# Side-chain replacements in a minibinder against an AIG2-like gamma-glutamylcyclotransferase domain

The binder covers a target surface built from short helices, neighbouring loops and a small stretch of strand, where aromatic and methionine side chains lie among polar groups. The target is a gamma-glutamylcyclotransferase AIG2-like domain-containing protein from Eubacteriales, and the sequence shown may be one domain of it. The 85-residue minibinder meets it mainly through its first helix, with help from its third strand. Nothing here is measured in a laboratory: the structures are predictions, and each effect is judged from the computed interface.

Target sequence: MLVKKIFVYGSLRSDMFNYNIYLNGKVKSSKKGYINGSLYHLDNKGYPAVVKGNKKILGELMELNDFEATLKELDYMENYQLDGFNNEYNRNEVDVTLLDGSIEKAYFYEYNKDAEINKDDILISIECGDWKEYISNK

Starting binder sequence: MSEAREQLLRDALRDGMKVADRLFYENRRILREEGEAVRARITKRADGEAITVDIEVEQDDDGRAIVTQTAYDADGELLEVVENR

Computed backbone of the complex, before any changes:
């Protein structure tokens, strides 16, 4: 099965820092949706983390104009290498539930709590599941 | 420039963009109200090499970040200037 979309929950969300720098002009469509997980703010870093969990995490399902090239750039930005043990984030498949109840598969960047670069991170739980809302009020 | 040093430069610039993200949101008032840039410096080291990056963040009229990174080697020689907006 070929995954052709990404799910973003942090600085890559529409009009956020990394969206404006890396995705502007590259997004064919964007739709709100949810994944299952546990959402945190990394207080020492200023950007979010999602790990496995059963809470609803709000984000955006994005179809990209040049999927393969953009994905390679995002992999690098997120410090992810295929089969890496010490990646900052790992790119994994996830089921995205759209507002109409439909489900689509996407890639997303899952926080790697075992990475050396992450071992001293200060994780603040975001109970509402919406990092964009959290950082806007912080 | 060796391949290892080139990789370290790329890694330093990536890390610098993550610092810029934090600077932008933490300093929203200064950037918006005072029209002033905010700055940081990082150094990334590997295999006896060192790259220093000066990071400057400004906000444009639409409230979007403008990031300038200036990278130097261990001797202070300019390697690269990168602007993202």
């Amino acid at each position: 099965m070929l995954v052709k979309k990404i799910f973003v929950y942090g600085s890559l969300r529409s009009d956020m820092f990394n969206y404006n720098i890396y995705l502007n002009g590259k997004v064919k469509s964007s739709k709100k949706g949810y994944i299952n997980g546990s959402l945190y703010h990394l207080d020492n870093k200023g950007y979010p983390a999602v790990v496995k969990g059963n809470k609803k995490i709000l984000g955006e399902l994005m179809e990209l104009n040049d999927f393969e090239a953009t994905l390679k750039e995002l992999d690098y930005m997120e410090n992810y290498q295929l089969d890496g043990f010490n990646n900052e984030y790992n790119r994994n498949e996830v089921d995205v539930t759209l507002l109409d109840g439909s489900i689509e598969k996407a890639y997303f960047y899952e926080y790697n709590k075992d990475a050396e670069i992450n071992k001293d991170d200060i994780l603040i739980s975001i109970e509402c599941g919406d990092w964009k809302e959290y950082i806007s009020n912080k | 420039m060796s391949e290892a040093r080139e990789q370290l430069l790329r890694d330093a610039l990536r890390d610098g963009m993550k610092v810029a993200d934090r600077l932008f949101y933490e300093n929203r008032r200064i950037l918006r109200e005072e029209g002033e840039a905010v700055r940081a410096r990082i150094t990334k080291r590997a295999d006896g090499e060192a790259i220093t990056v000066d990071i400057e963040v400004e906000q444009d009229d639409d409230g979007r970040a403008i990031v300038t990174q200036t990278a130097y080697d261990a001797d202070g020689e300019l390697l690269e200037v990168v602007e993202n907006r």

Each trial is made on the running best, initially the starting design, and compared with it.

## Trial 1: R64Y and R85E

Binder Arg64, in the third strand, rests against target Asn20, while the terminal Arg85 only grazes target Asn20 and Ile21. Together, R64Y and R85E greatly reduce predicted binding. No reliable complex emerges, so new contacts cannot be assigned. Removing positive charge near target Asp15 may be unfavourable, but neither replacement is tested alone.

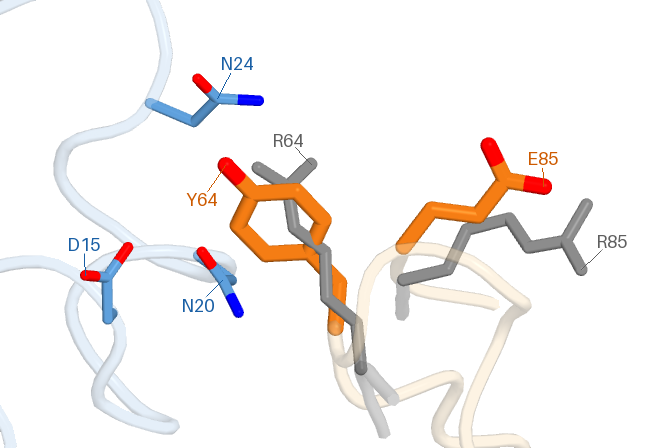
R64Y and R85E near target Asp15, Asn20 and Asn24, with old side chains in gray, new ones in orange and target residues in blue. Only one of the repeated predictions is pictured each time, with dashes for its possible hydrogen bonds; the discussion ignores those that don't recur across predictions.

## Trial 2: R28Y

R28Y replaces an arginine in the binder's first helix that hydrogen bonds to the backbone of target Lys138. Predicted binding is sharply reduced, and the binder's position becomes uncertain. A rigid ring probably cannot reproduce the way a long, flexible arginine reaches a backbone carbonyl.

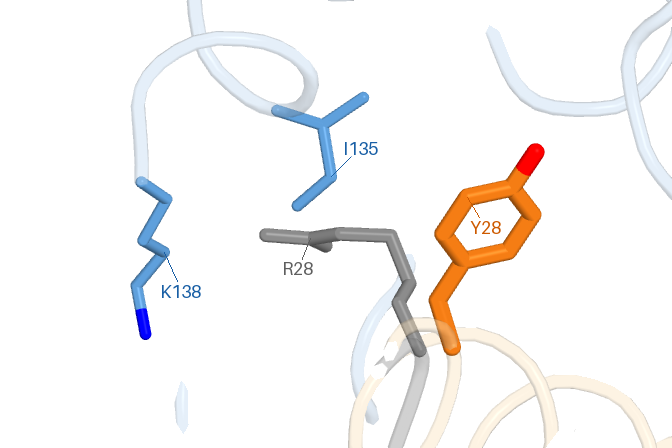
R28Y with target Ile135 and Lys138.

## Trial 3: D21E

Binder Asp21, midway along the first helix, hydrogen bonds to target Ser11 and lies against Phe17. With D21E, predicted binding is greatly improved, and this design becomes the running best.

Glu21 keeps those contacts, adds a hydrogen bond to target Asn18 and packs against Tyr47. Elsewhere, binder Tyr25 gains contact with target Trp131, while binder Arg14 stops packing against Asn79. The extra methylene likely lets the same negative charge reach more hydrogen-bond donors while offering more surface to the aromatic rings.

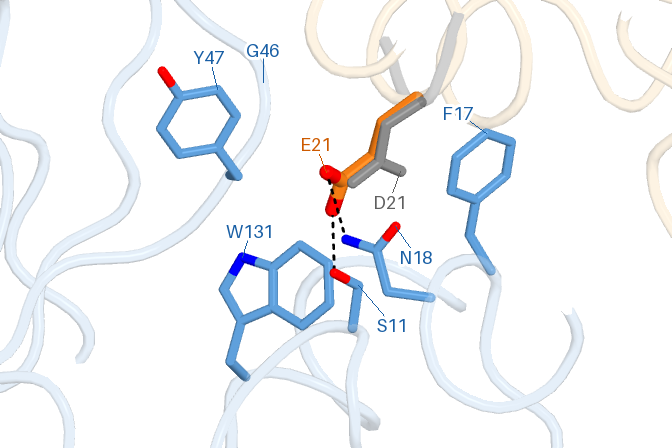
D21E with target Ser11, Phe17, Asn18, Gly46, Tyr47 and Trp131.

## Trial 4: F24V and R85M

Binder Phe24, in the first helix, packs against target Phe17, and Arg85 brushes target Asn20 and Ile21. Combining F24V with R85M reduces predicted binding.

Val24 still touches Phe17, and Met85 skims only Asn20. Binder Tyr25, however, loses target Met16 and its hydrogen bond to the Phe17 backbone, engaging His41 instead. The smaller residue at 24 may let this region shift, although a contribution from Met85 cannot be excluded.

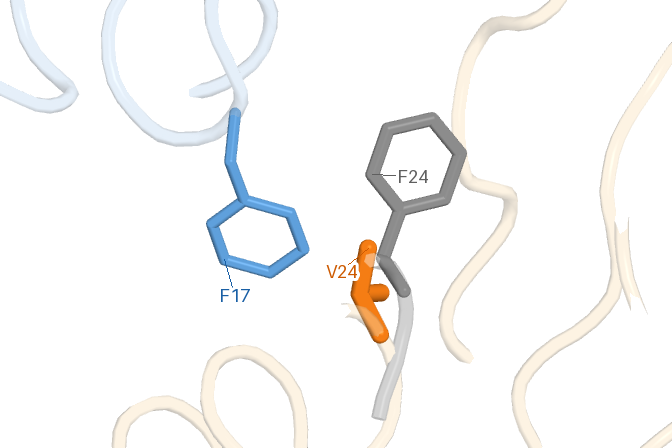
F24V with target Phe17.

## Trial 5: D11L

Binder Asp11, early in the first helix, hydrogen bonds to target Tyr76 through its side chain and through a backbone interaction. Predicted binding is reduced by D11L. Leu11 has no persistent target contact, and binder Tyr25 also loses Trp131. Leucine is similar in shape to aspartate but has no side-chain hydrogen-bond acceptor, which suggests that polarity matters here.

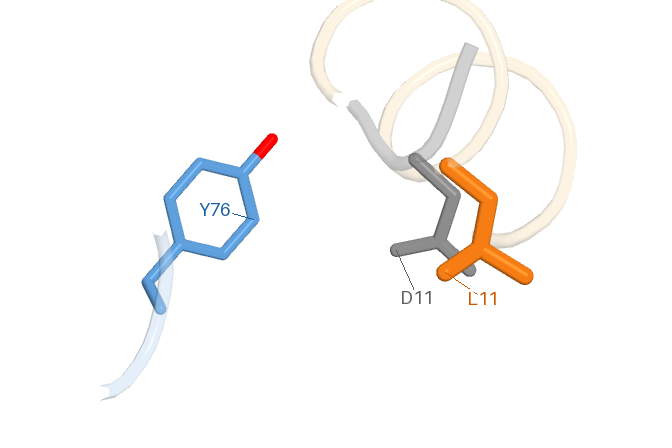
D11L with target Tyr76.

## Trial 6: D11K and R14G

D11K changes the same partner of Tyr76, and R14G removes a side chain one helical turn away that lies on target Tyr76 and Met77 and hydrogen bonds to Asn79. The pair leaves predicted binding much reduced, with no dependable binding arrangement. Charge reversal, lost packing and glycine's tendency to weaken helices are all plausible causes that this trial cannot separate.

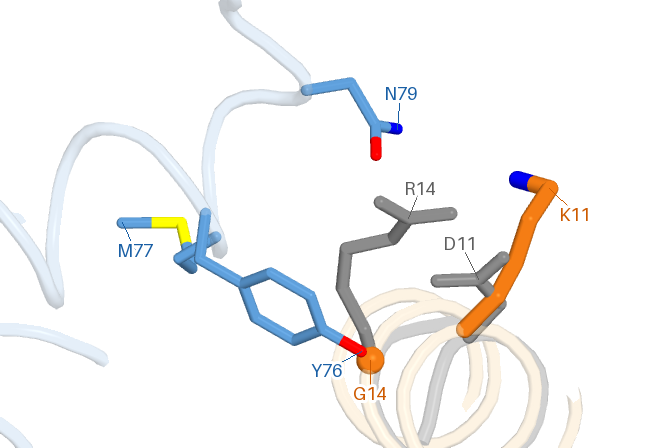
R14G and D11K with target Tyr76, Met77 and Asn79.

## Trial 7: R14W

Here R14W alone replaces the binder arginine that contacts target Tyr76, Met77 and Asn79. Predicted binding is again strongly reduced.

Trp14 packs against these same residues and hydrogen bonds to the Tyr76 backbone, but makes no hydrogen bond to Asn79. Binder Asp11 also loses its bonds to Tyr76, and the salt bridge from binder Lys18 to target Glu88 disappears. The bulky indole appears to secure its own contacts at the expense of the surrounding polar network.

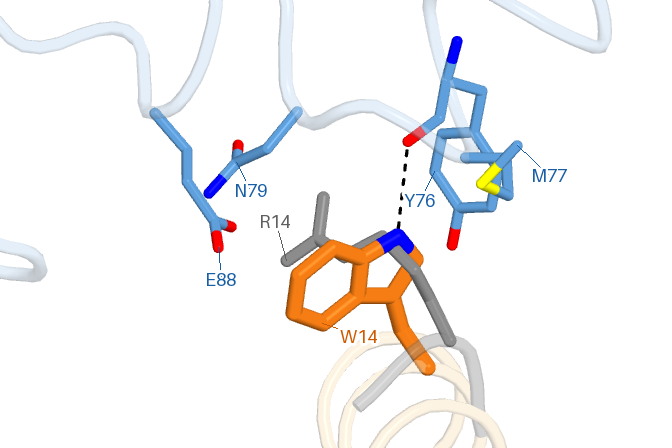
R14W with target Tyr76, Met77, Asn79 and Glu88.

## Trial 8: F24A

F24A trims the binder ring that rests on target Phe17 to a methyl group. A large reduction in predicted binding follows.

Ala24 still touches Phe17, but binder Tyr25 again loses Met16 and the Phe17 backbone bond, this time gaining contact with Lys138. Since valine and alanine accompany the same losses, the bulk of Phe24 probably helps seat its neighbour. Merely touching Phe17 seems insufficient.

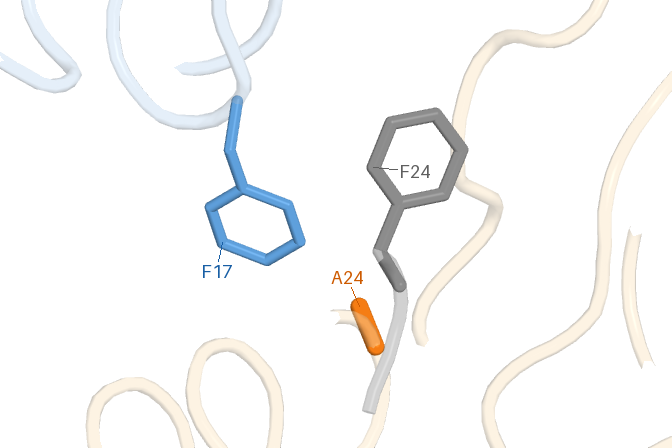
F24A with target Phe17.

## Trial 9: L13Q

Binder Leu13 belongs to the first helix but makes no sustained contact with the target. L13Q improves predicted binding and is carried forward with D21E. Gln13 also stays clear of the target, so the contacts do not explain the gain.

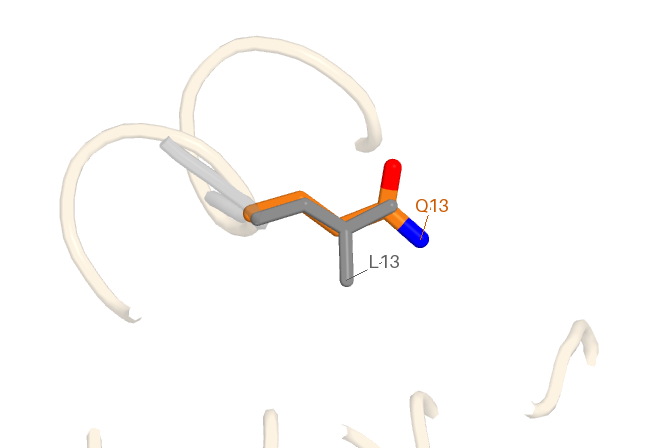
L13Q, with no target residue close enough to be drawn.

## Trial 10: A74E

A74E places a negative charge in a binder loop, where Ala74 has no regular target partner. Predicted binding is essentially unchanged, and the running best keeps alanine. Glu74 finds no partner either, consistent with a position outside the interface.

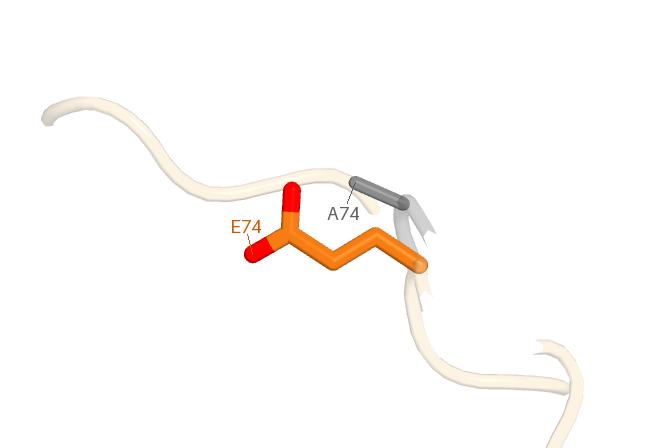
A74E, with no target residue near enough to show.

## Trial 11: R5Q

Binder Arg5, near the start of the first helix, does not steadily engage the target. R5Q leaves predicted binding about the same and is not retained. Gln5 likewise forms no lasting contact, so the charge here seems dispensable.

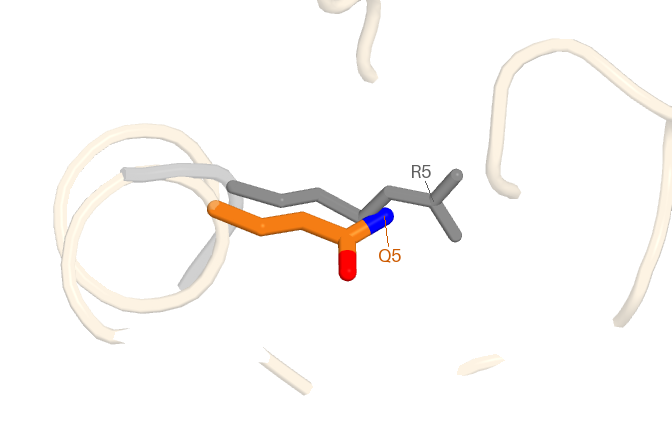
R5Q, with no target residue within drawing range.

## Trial 12: E36R and A50T

Neither binder Glu36, in a loop, nor Ala50, in the second strand, has a stable target contact. With E36R and A50T, predicted binding is effectively unchanged, and the running best stands. The new residues also remain off the interface. Binder Arg22 loses its packing against target Gly46, suggesting that this contact matters little.

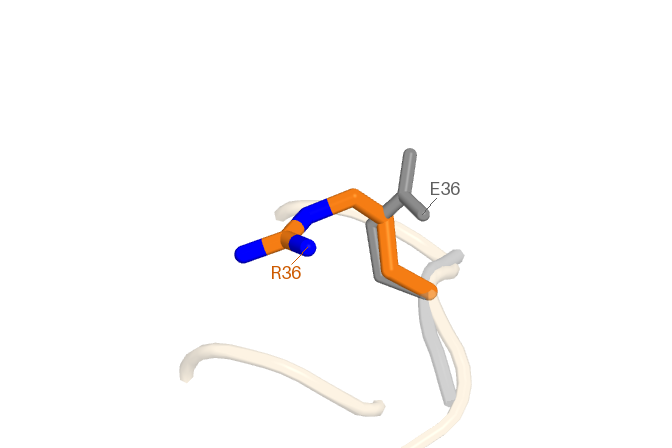
E36R, with no target residue close enough to appear.

## Trial 13: A65V

Binder Ala65, in the third strand, packs against target Phe17. A65V reduces predicted binding substantially.

Val65 keeps that contact, but binder Arg64 loses target Asn20, and binder Arg28 loses a hydrogen bond that it makes to the Ser136 backbone in the running best. Valine generally suits strands, so the likelier problem is space: its added methyl groups may push the binder away from a close fit around Phe17.

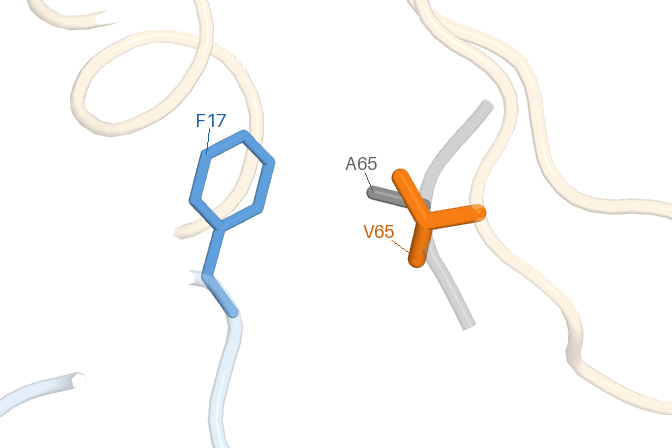
A65V with target Phe17.

## Trial 14: R10Q and R22E

In the binder's first helix, Arg10 has a backbone hydrogen bond with target Tyr76. Arg22 bonds to the backbone of target Asn44 and lies along Asn44, Lys45 and Gly46. Predicted binding is far reduced when R10Q and R22E are combined, and the complex has no well-defined arrangement. Glutamate cannot donate a side-chain hydrogen bond and may be repelled by target Asp43, but R10Q could also contribute.

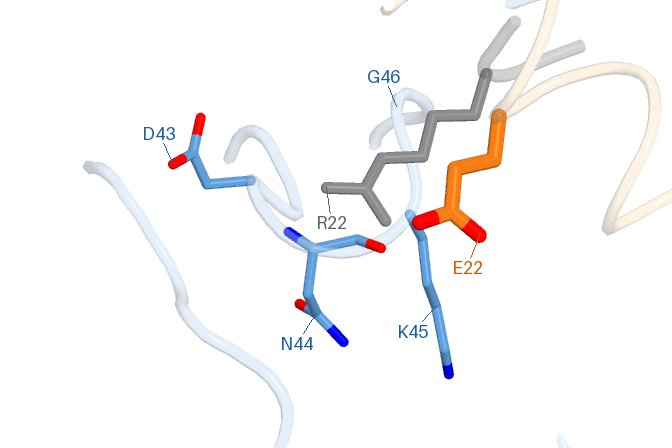
R22E with target Asp43, Asn44, Lys45 and Gly46.

## Trial 15: R22Q

R22Q alone replaces the binder arginine lying along target Asn44 to Gly46. Predicted binding is practically unchanged, and the running best keeps arginine.

Gln22 preserves the bond to the Asn44 backbone and the packing on Lys45 and Gly46. A long hydrogen-bond donor therefore seems adequate, even without positive charge. Binder Arg28 loses its bond to Ser136 here too, so that loss alone is unlikely to explain the A65V result.

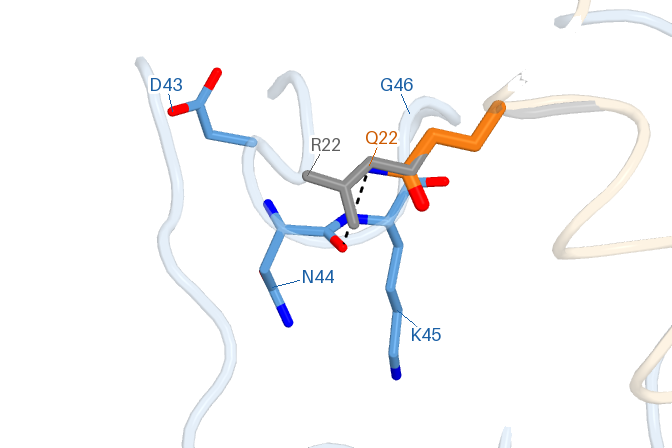
R22Q with target Asp43, Asn44, Lys45 and Gly46.

## Trial 16: I42A and E49D

Binder Ile42 and Glu49 sit in the first and second strands, without persistent target contacts. Shortening them through I42A and E49D improves predicted binding, and both replacements are carried forward. Neither new residue engages the target, so the contacts offer no explanation, and the gain belongs only to the pair.

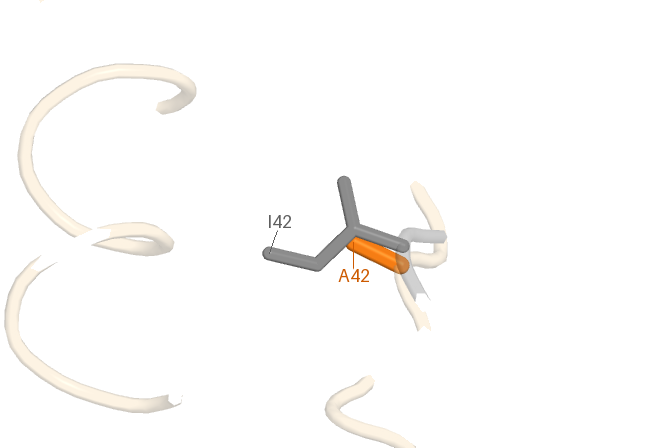
I42A, with no target residue close enough to be drawn.

## The final design

The best design overall carries L13Q, D21E, I42A and E49D. Its interface is modelled with confidence, and predicted binding is greatly improved over the start.

Final binder sequence: MSEAREQLLRDAQRDGMKVAERLFYENRRILREEGEAVRARATKRADGDAITVDIEVEQDDDGRAIVTQTAYDADGELLEVVENR

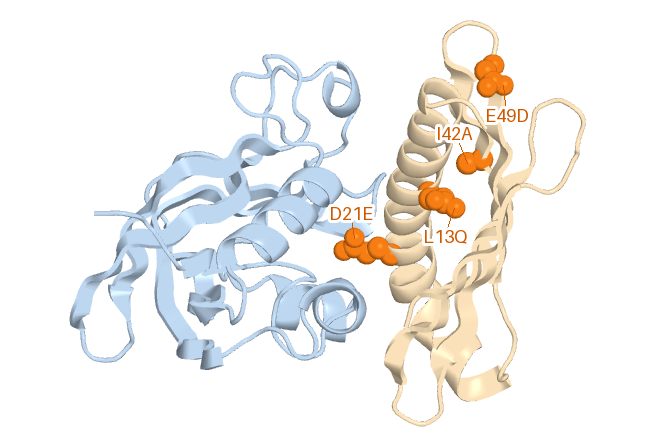
The whole final complex, with the target in pale blue, the binder in pale orange and side chains that differ from the start as orange spheres.

## What the predictions favor at this target

The predictions favor a close fit around target Phe17, which is surrounded by binder Met17, Glu21, Phe24, Tyr25, Ala65 and Val67. Position 24 does best with its large aromatic ring and position 65 with a small side chain. At position 21, glutamate is preferred to aspartate, apparently because it reaches target Asn18 and Tyr47 as well as Ser11.

Around this centre, the models favor polar side chains. Binder Asp11 and Arg14 hold the target patch formed by Tyr76, Met77 and Asn79, beside the salt bridge from binder Lys18 to target Glu88. Binder position 22 accepts arginine or glutamine as a donor to the Asn44 backbone, and Arg28 reaches the backbone of target Ile135 and Ser136.

The changes to avoid are aromatic rings at binder positions 14 and 28, leucine at 11, a smaller residue at 24 and added bulk at 65. New negative charge at 22 or 85 is suspect, although it is tested only alongside other replacements. Positions away from the interface tolerate the changes tried and sometimes improve predicted binding, for reasons the contacts do not reveal.